Design review: an antibody Fv against Methylobacterium NADH:ubiquinone oxidoreductase

The target is NADH:ubiquinone oxidoreductase from Methylobacterium, possibly a single domain of it. The binder is an antibody Fv, numbered sequentially along each chain.

Target sequence: MRLPLIACLVLACTGAAAETAPAPPAVVACDNLVTLRRLMVQQPEGDTIPAEFGGCRAIPAEGVGDVEKRAMIGDAPYECRSLKDGPCLWVRP
Starting design: VH: QVQLVQSGAEVKKPGSSVKVSCKAFGGSISKYAISWVRQAPGQGLEWMGRIIPITGDTNYAQKFQGRVTLIADKSTNTAYMELSSLRSEDTAVYYCAGMNIDNPYSFPYIWGQGTMVTVSS VL: DIQMTQSPSSLSASVGDRVTITCRASQGISSWLAWYQQKPEKAPKSLIYAADKLQSGVPSRFSGSGSGTDFTLTISSLQPEDFATYYCQQLYSPVKTFGGGTKVEIK

Structure prediction before any mutation:
């Protein structure tokens, strides 16, 4: 009786110690505005990117910088956000 | 250039409904997001909601949720705003305003002329 | 819904005066703010988009500034045709909201 209870507690503690921090929040970003617009029409929510949208990827939210360009389509705002390297990527803010 | 032309003034009794039309001329209404904005006499502008005619997607201001219905009829090139359960405080000029969905870098509204709706006993 | 607080509600000014109107958002809206002019019995007219971009055909005496929550419309030298009511509007959220308006009157 004592040994099985102790083993269960140890396994529970071991299981808890194996957990990692939650994944950082991500944003969907595309290399051009038209591609992002098409993606948002097909997938208005969520971070899943269909294969036909090869110019789009999920980026950690902290990896996107300042707004370089702005566009408004159908009263919806879009921002081209700066990156460390390369041209800005388009996001839905 | 597109013009938005609205239906004429209406006088309504409390508890009834009103349906204001907004017809596009010189282009397709499917090229626009259509917003509805009202203005009571001597008061400010109040955004009511917006429809995307090509998809039928709508968004409503919380104040009007459940009383306002926005409709787009692509075959007649016309948007409609229906407001139900009318009260005297709904007396206002109702504007439709279009924002071109195909010109992302310049986004002014194109405004209809306004429709006066008077709610009185 | 995002609340837009516009001030002052009215002001009196003379031709040639510099006029400043402010607008504050209840949360950050980046630069997704527009300014409109409205004359009596007329539909509003677009002046400024994206906080600081002048709409085509609008005189250069109009300018906008700000980002985040605090925004300003400035008329550098008031003209007789500028006596009107001015509105800000946030376009950041799917539900748009206007400020309460600022009536600019002749002194």
């Amino acid at each position: 009786m004592r040994l099985p209870l102790i083993a269960c507690l140890v396994l529970a503690c071991t299981g808890a110690a194996a957990e990692t921090a939650p994944a950082p929040p991500a944003v969907v970003a595309c290399d051009n505005l038209v591609t992002l617009r098409r993606l948002m029409v097909q997938q208005p929510e969520g971070d899943t990117i269909p294969a036909e949208f090869g110019g789009c990827r999920a980026i950690p939210a902290e990896g996107v910088g300042d707004v370089e360009k702005r566009a408004m389509i159908g009263d919806a705002p879009y921002e081209c956000r700066s990156l460390k390297d390369g041209p800005c990527l388009w996001v839905r803010p | 250039q597109v013009q938005l032309v609205q239906s004429g003034a209406e006088v309504k009794k409390p508890g009834s409904s009103v349906k204001v039309s907004c017809k596009a001329f010189g282009g397709s209404i499917s090229k626009y997001a259509i917003s509805w904005v009202r203005q009571a006499p001597g008061q400010g502008l109040e955004w009511m909601g917006r429809i995307i005619p090509i998809t039928g997607d709508t968004n409503y201001a919380q104040k009007f949720q459940g009383r306002v219905t926005l409709i787009a009829d692509k075959s007649t090139n016309t948007a409609y705003m229906e407001l139900s359960s009318l009260r005297s405080e709904d007396t206002a000029v109702y504007y439709c305003a279009g924002m071109n969905i195909d010109n992302p870098y310049s986004f002014p509204y194109i405004w209809g002329q306004g429709t006066m709706v008077t709610v009185s006993s | 819904d995002i609340q837009m607080t516009q001030s002052p509600s009215s002001l009196s000014a003379s031709v040639g005066d510099r006029v400043t109107i402010t607008c504050r958002a209840s949360q950050g809206i980046s630069s997704w703010l527009a300014w409109y002019q409205q004359k009596p019995e007329k539909a509003p007219k677009s002046l400024i988009y994206a906080a600081d971009k002048l709409q085509s055909g609008v005189p250069s005496r109009f300018s906008g500034s700000g980002s985040g929550t605090d925004f300003t419309l400035t008329i550098s030298s008031l003209q007789p045709e500028d006596f009107a009511t001015y509105y800000c509007q946030q376009l950041y959220s799917p539900v748009k909201t206007f400020g309460g308006g600022t009536k600019v009157e002749i002194k």

The structures and the outcomes below all come from computation, with each predicted complex judged at its binding interface; nothing was measured.

1. Consider VL W32→L with VL Y92→F, a pair predicted to worsen binding greatly against the starting design, which stayed the best design so far. W32, in CDR-L1, had lain against the target's R70, A71, M72, P77 and E79 and hydrogen-bonded to E79. Y92, in CDR-L3, had rested on the target's P93. The modelled pose of the variant was too uncertain to read new contacts from. Leucine is smaller than tryptophan and cannot form a side-chain hydrogen bond, which may explain part of the loss, but the two edits were not separated.

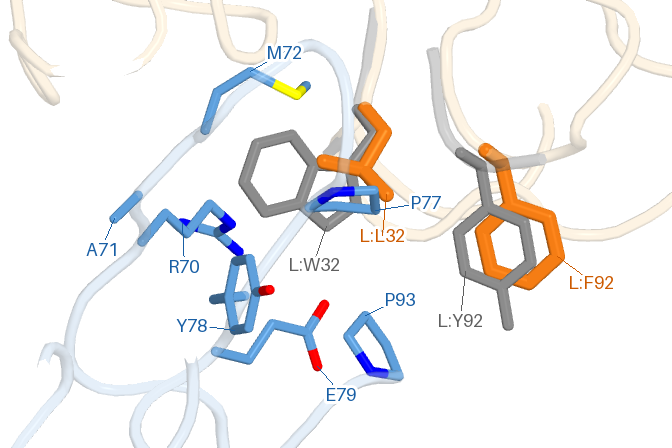
VL W32→L and Y92→F near the target's R70, A71, M72, P77, Y78, E79 and P93, with old side chains gray, new ones orange and target residues blue. In every panel, a dashed line is a polar contact in that particular model; the description keeps to bonds found in a majority of the models.

2. VH S35→R with VL W32→E is worth a look, because the pair was predicted to impair binding badly; the best design so far was unchanged. S35, in CDR-H1, had made only slight contact with the target's D75, while VL W32 had the broad contacts described in step 1. Again the model gave no pose firm enough to show what replaced them. A glutamate at VL 32 would probably be a poor neighbor for the target's E79, since both are acidic. How much of the loss belongs to S35→R is unknown.

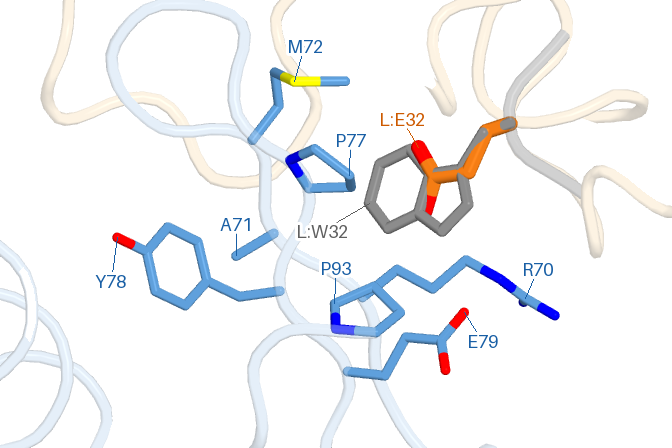
VL W32→E, laid onto the earlier pose, near the target's R70, A71, M72, P77, Y78, E79 and P93.

3. Logged VL L91→K with VL Y92→P. Predicted affinity for the target: worsened, so neither edit was kept. Both positions are in CDR-L3. L91 had sat against the target's M72 and Y92 against its P93, two nonpolar contacts. The variant's pose was not reliable enough to say what became of them. One plausible reason for the loss is that lysine brings a charge to a spot where leucine had met a greasy methionine, though Y92→P may have contributed too.

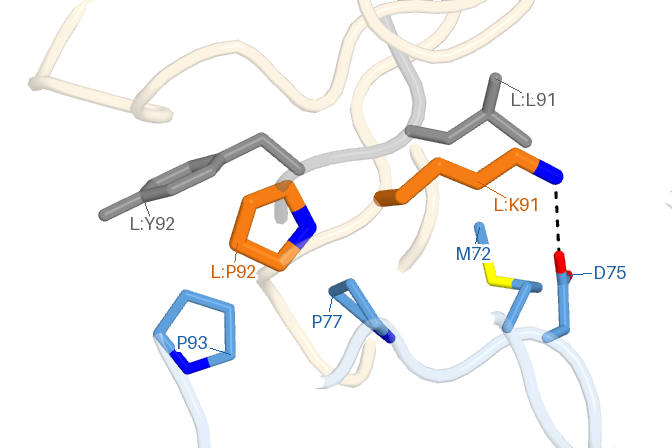
VL L91→K and Y92→P near the target's M72, D75, P77 and P93.

4. Consider VH S106→N with VL Y92→H, which together were predicted to improve binding. Both were carried forward into a new best design so far. S106, in CDR-H3, had no steady contact with the target, and neither did N106. H92 kept the contact with the target's P93 that Y92 had made. Elsewhere, VL K96 gained a salt bridge with the target's D75, a natural match of opposite charges that may account for some of the gain. The contacts do not show which edit brought it about.

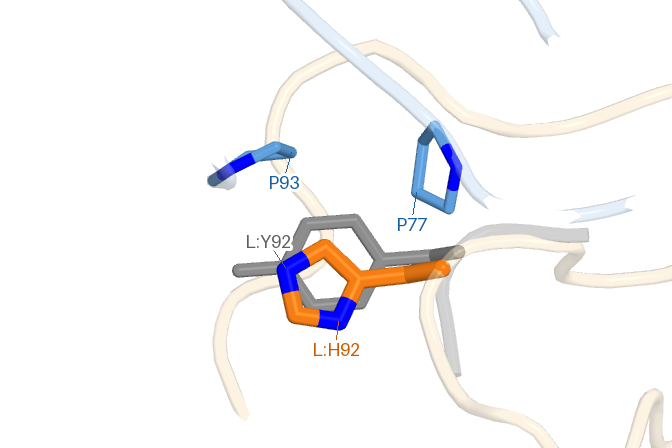
VL Y92→H near the target's P77 and P93.

5. VH P104→R is worth a look, because this single edit was predicted to improve binding, and it was carried forward. P104, in CDR-H3, had shared a backbone-to-backbone hydrogen bond with the target's M72. R104 only grazed the target's L33, R70, A71 and I73, but its neighbors did more: I101 formed a backbone pair with G74, N103 formed one with M72, and D102 settled against I73. VH Y105 lost its contact with A71. The benefit may come less from the arginine's own side chain than from releasing the loop from proline's rigid backbone.

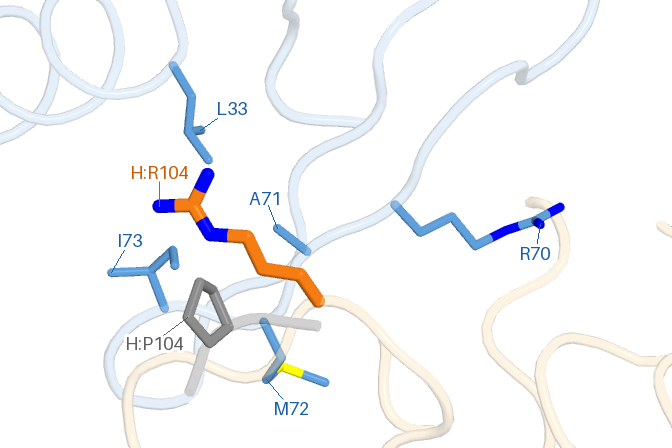
VH P104→R near the target's L33, R70, A71, M72 and I73.

6. Logged VH R104→P with VH F107→M. Predicted affinity for the target: much worse than the best design so far, which was retained. P104 recovered its backbone hydrogen bond with the target's M72 and touched I73. F107, also in CDR-H3, had covered the target's R70, A71 and M72; M107 had no steady contact. M99 moved against M72 and D75, and N100 formed a backbone bond with G74, but I101's backbone bond with G74, D102's contact with I73 and the CDR-H2 residue I52's contact with G74 disappeared. The pair alone cannot say which edit cost more.

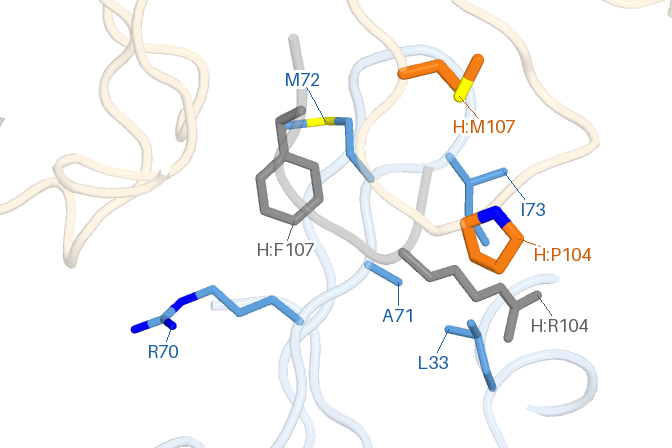
VH R104→P and F107→M near the target's L33, R70, A71, M72 and I73.

7. Consider VH T55→F with VH R104→P, predicted to worsen binding by a large margin, so neither was adopted. T55, in CDR-H2, had no steady target contact; F55 reached the target's R37 and V41. P104 met L33 and I73 and bonded through its backbone to M72. A33 and M99 also gained contacts, but I101, D102 and N103 lost theirs with G74, I73 and M72. New contacts evidently did not make up for the changed loop, and the blame cannot be divided between the edits.

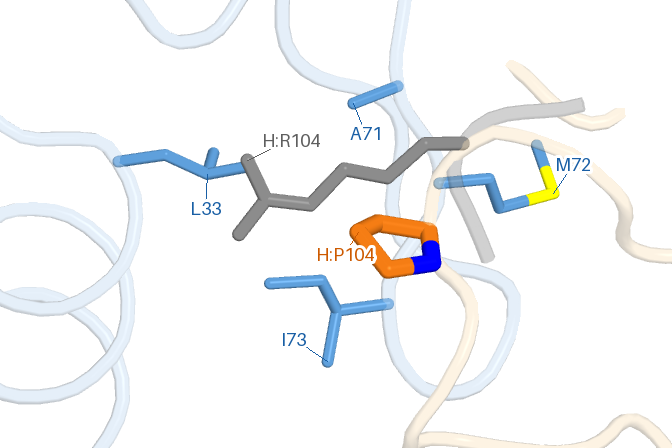
VH R104→P, with the old binder laid onto the new pose, near the target's L33, A71, M72 and I73.

8. VH F107→M is worth a look, because by itself it was predicted to impair binding, and the best design so far stood. The phenylalanine's contacts with the target's R70, A71 and M72 all vanished, and the methionine made no steady ones in their place. Both side chains are nonpolar, so polarity is not the issue; the flat aromatic ring probably suits this surface better than a flexible chain. This isolates a cost that step 6 could only suggest.

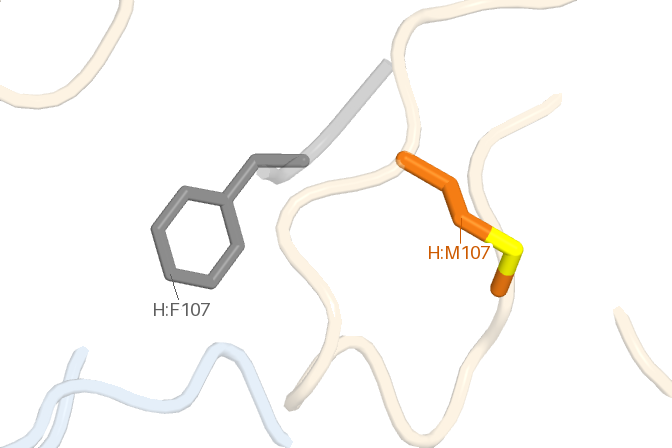
VH F107→M, with the old binder laid onto the new pose; no target residue is close enough to be drawn.

9. Logged VH A33→L. Predicted affinity for the target: much worsened, and alanine stayed. A33, in CDR-H1, had touched the target's G74 only lightly, whereas the leucine pressed against D75. The whole pose shifted: VH I52 left G74, and VH F107 lost R70 and A71. The likeliest reading is that the larger side chain did not fit this close to the target and disturbed better contacts elsewhere.

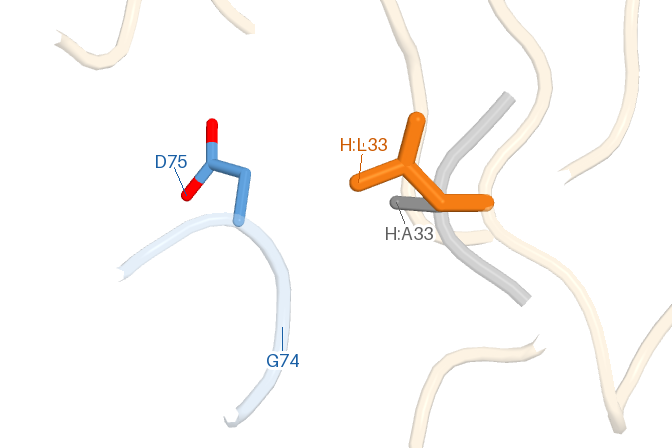
VH A33→L near the target's G74 and D75.

10. Consider VH T55→F with VL S31→E, predicted to worsen binding greatly and therefore not kept. F55 lay against the target's V41. In CDR-L1, S31 had hydrogen-bonded to the target's R70, and E31 replaced that with a salt bridge, a sensible pairing of charges. Yet the pose shifted, and VH I52, I101 and D102 lost their contacts with G74 and I73, while M99 gained G74 and D75. The local gain did not carry the design, and the edits' separate effects remain unknown.

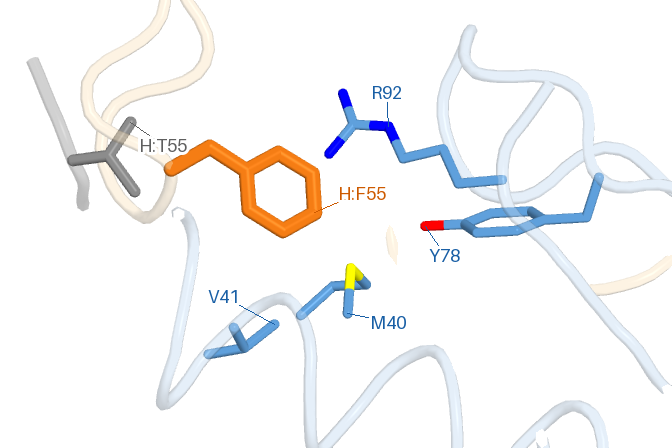
VH T55→F, with the old binder laid onto the new pose, near the target's M40, V41, Y78 and R92.

11. VH M99→L with VH R104→P is worth a look, because the pair was predicted to impair binding; R104 and M99 were retained. M99, in CDR-H3, had brushed the target's M72, and L99 made fuller contact with M72 and D75. P104 again bonded through its backbone to M72, and Y105 regained A71. Against that, the backbone bonds of I101 and N103 and D102's contact with I73 were lost. That rearrangement may explain the result, but M99→L was not tested alone.

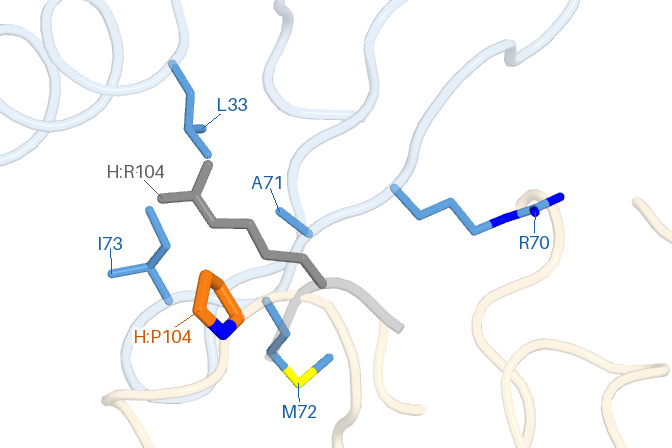
VH R104→P near the target's L33, R70, A71, M72 and I73.

12. Logged VL S30→R with VL H92→L. Predicted affinity for the target: improved, and both edits were carried forward. S30, in CDR-L1, had hydrogen-bonded to the target's E79; R30 formed a salt bridge with it, despite the like charge of R81 nearby. L92 kept the contact with P93 but lost the hydrogen bond H92 had made to that residue's backbone. VL S31 lost its bond to R70, and VH M99 gained M72. Opposite charges at R30 and E79 are a likely help, though the edits' shares cannot be separated.

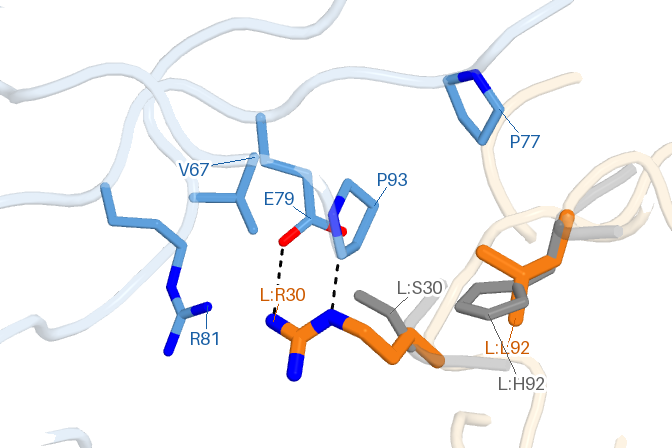
VL S30→R and H92→L near the target's V67, P77, E79, R81 and P93.

13. Consider VL K96→E, which was predicted to worsen binding greatly, leaving the best design so far in place. K96, in CDR-L3, had hydrogen-bonded to the backbone of the target's D75 and rested against that residue. With glutamate the model adopted a different pose, in which E96 formed a salt bridge with the target's R38. Reversing the charge probably made the original site unfavorable, since glutamate and D75 would repel.

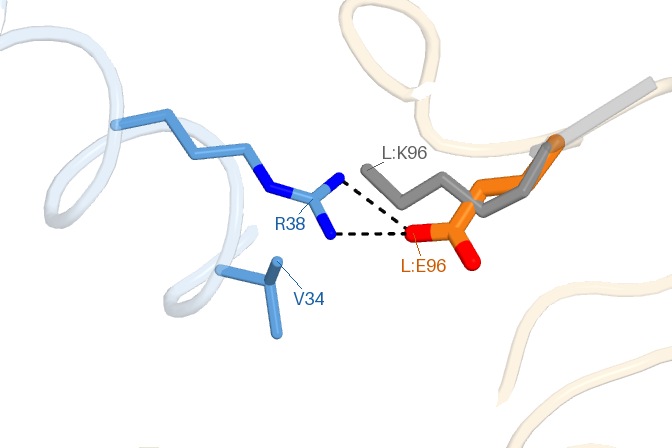
VL K96→E, with the old binder laid onto the new pose, near the target's V34 and R38.

14. VH R50→V with VH N100→L is worth a look, because the pair was not predicted to move binding appreciably; it was not carried forward. R50, in CDR-H2, had a salt bridge with the target's D75, and V50 barely reached that residue. N100, in CDR-H3, grazed M72 before and after its change to leucine. VL L91 also lost its contact with M72. These losses would suggest a weaker design, so the contacts do not explain the level result. One edit may have offset the other.

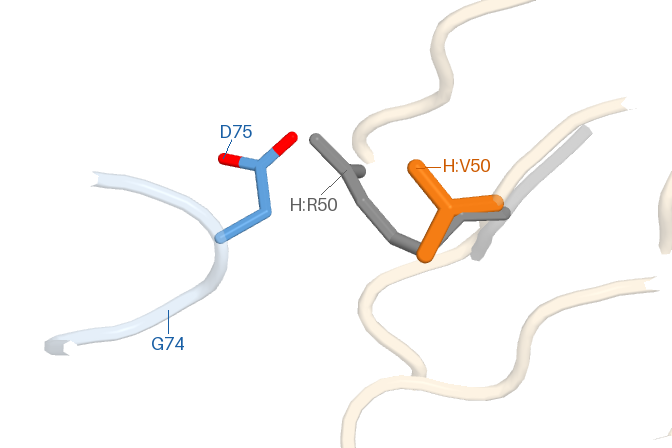
VH R50→V near the target's G74 and D75.

15. Logged VL L92→Y. Predicted affinity for the target: much worsened, so leucine stayed. Y92 still rested on the target's P93, so the local contact does not explain the drop. The differences lay in the heavy chain: I52 and I101 lost G74 and D102 lost I73, while A33, M99 and N100 picked up contacts with G74 and D75. Tyrosine's extra bulk may have favored this other arrangement, but that is only an inference.

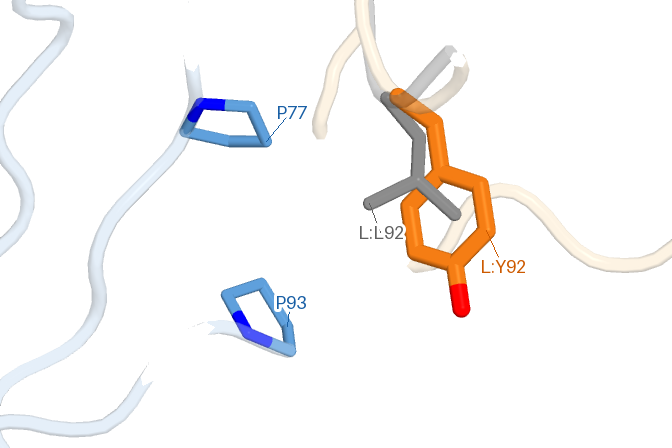
VL L92→Y near the target's P77 and P93.

16. Consider VL L91→Y, predicted to worsen binding by a wide margin and not adopted. The tyrosine kept L91's contact with the target's M72, but VH F107 lost all of its contacts with R70, A71 and M72. Since both side chains share M72, the larger tyrosine probably crowded the phenylalanine out.

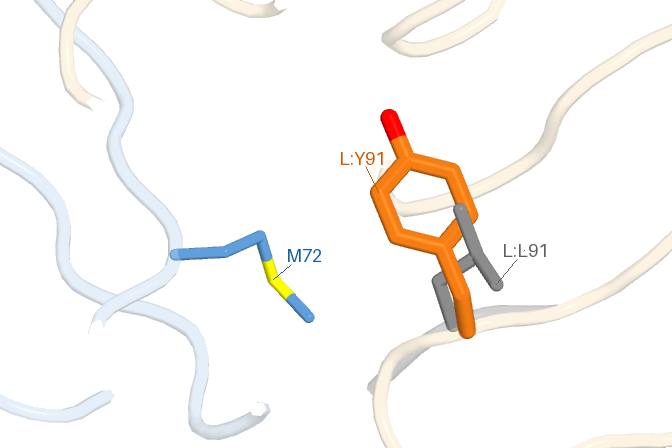
VL L91→Y near the target's M72.

17. VH N103→F with VL R30→Y is worth a look, because the pair was predicted to impair binding severely; neither was kept. N103, in CDR-H3, lost its backbone bond with the target's M72, and F103 lay on L33 and A71 instead. Y30 turned to P93, giving up the salt bridge with E79, which an uncharged tyrosine cannot form. VH D102 and F107 also lost contacts. The edits' separate costs are unknown.

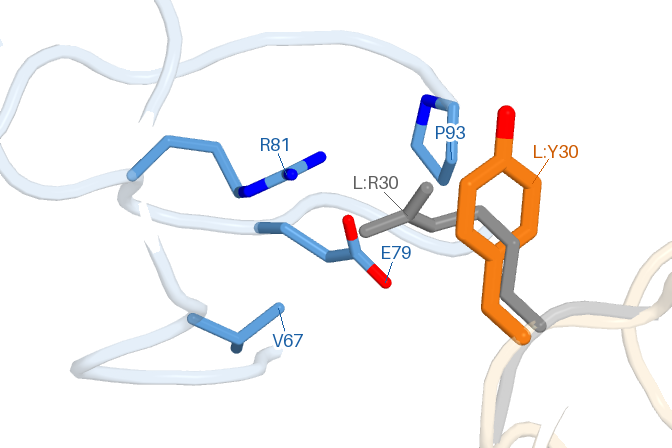
VL R30→Y near the target's V67, E79, R81 and P93.

The overall best is therefore the design from step 12, carrying VH P104→R and S106→N and VL S30→R and Y92→L. It is predicted to bind far better than the start, through a confidently modelled interface.

Final design: VH: QVQLVQSGAEVKKPGSSVKVSCKAFGGSISKYAISWVRQAPGQGLEWMGRIIPITGDTNYAQKFQGRVTLIADKSTNTAYMELSSLRSEDTAVYYCAGMNIDNRYNFPYIWGQGTMVTVSS VL: DIQMTQSPSSLSASVGDRVTITCRASQGIRSWLAWYQQKPEKAPKSLIYAADKLQSGVPSRFSGSGSGTDFTLTISSLQPEDFATYYCQQLLSPVKTFGGGTKVEIK

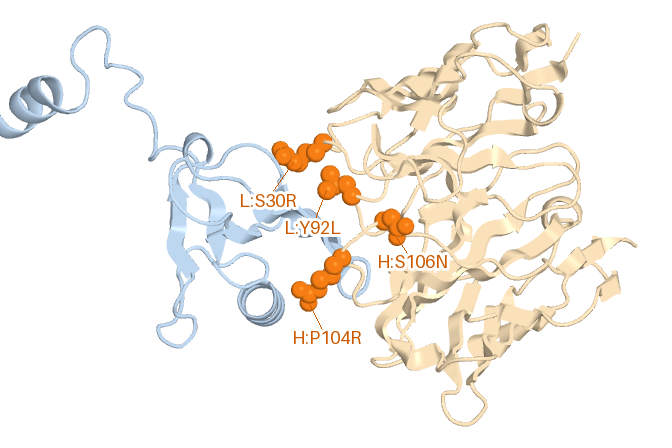
The whole final complex, with the target pale blue, the binder pale orange and the side chains that differ from the start as orange spheres.

What this target wants, as far as the predictions favor anything, is a binder that covers the strand from R70 to I73 with nonpolar side chains and meets the acidic D75 and E79 with basic ones. At VH 107, keep the aromatic phenylalanine. At VL 91, keep leucine: tyrosine alone was costly, and lysine did poorly in a pair. VL W32 looks important for its broad contact and its bond to E79, though both replacements came with other edits. VL K96 should stay basic beside D75. VL R30 suits E79, with its share of the gain unproven. VH R50 also pairs with D75, but its loss was tolerated alongside N100→L, so it may be negotiable.

Keep VH 33 small. At VH 104, arginine is favored over proline, apparently for the loop contacts that accompany it. At VL 92, leucine is favored over tyrosine, even though both reach P93. Avoid acid facing D75 or E79, and be wary of bulk that displaces VH F107 or the CDR-H3 backbone bonds to M72 and G74. Phenylalanine at VH 55 fared badly in both pairings, but was never tried alone.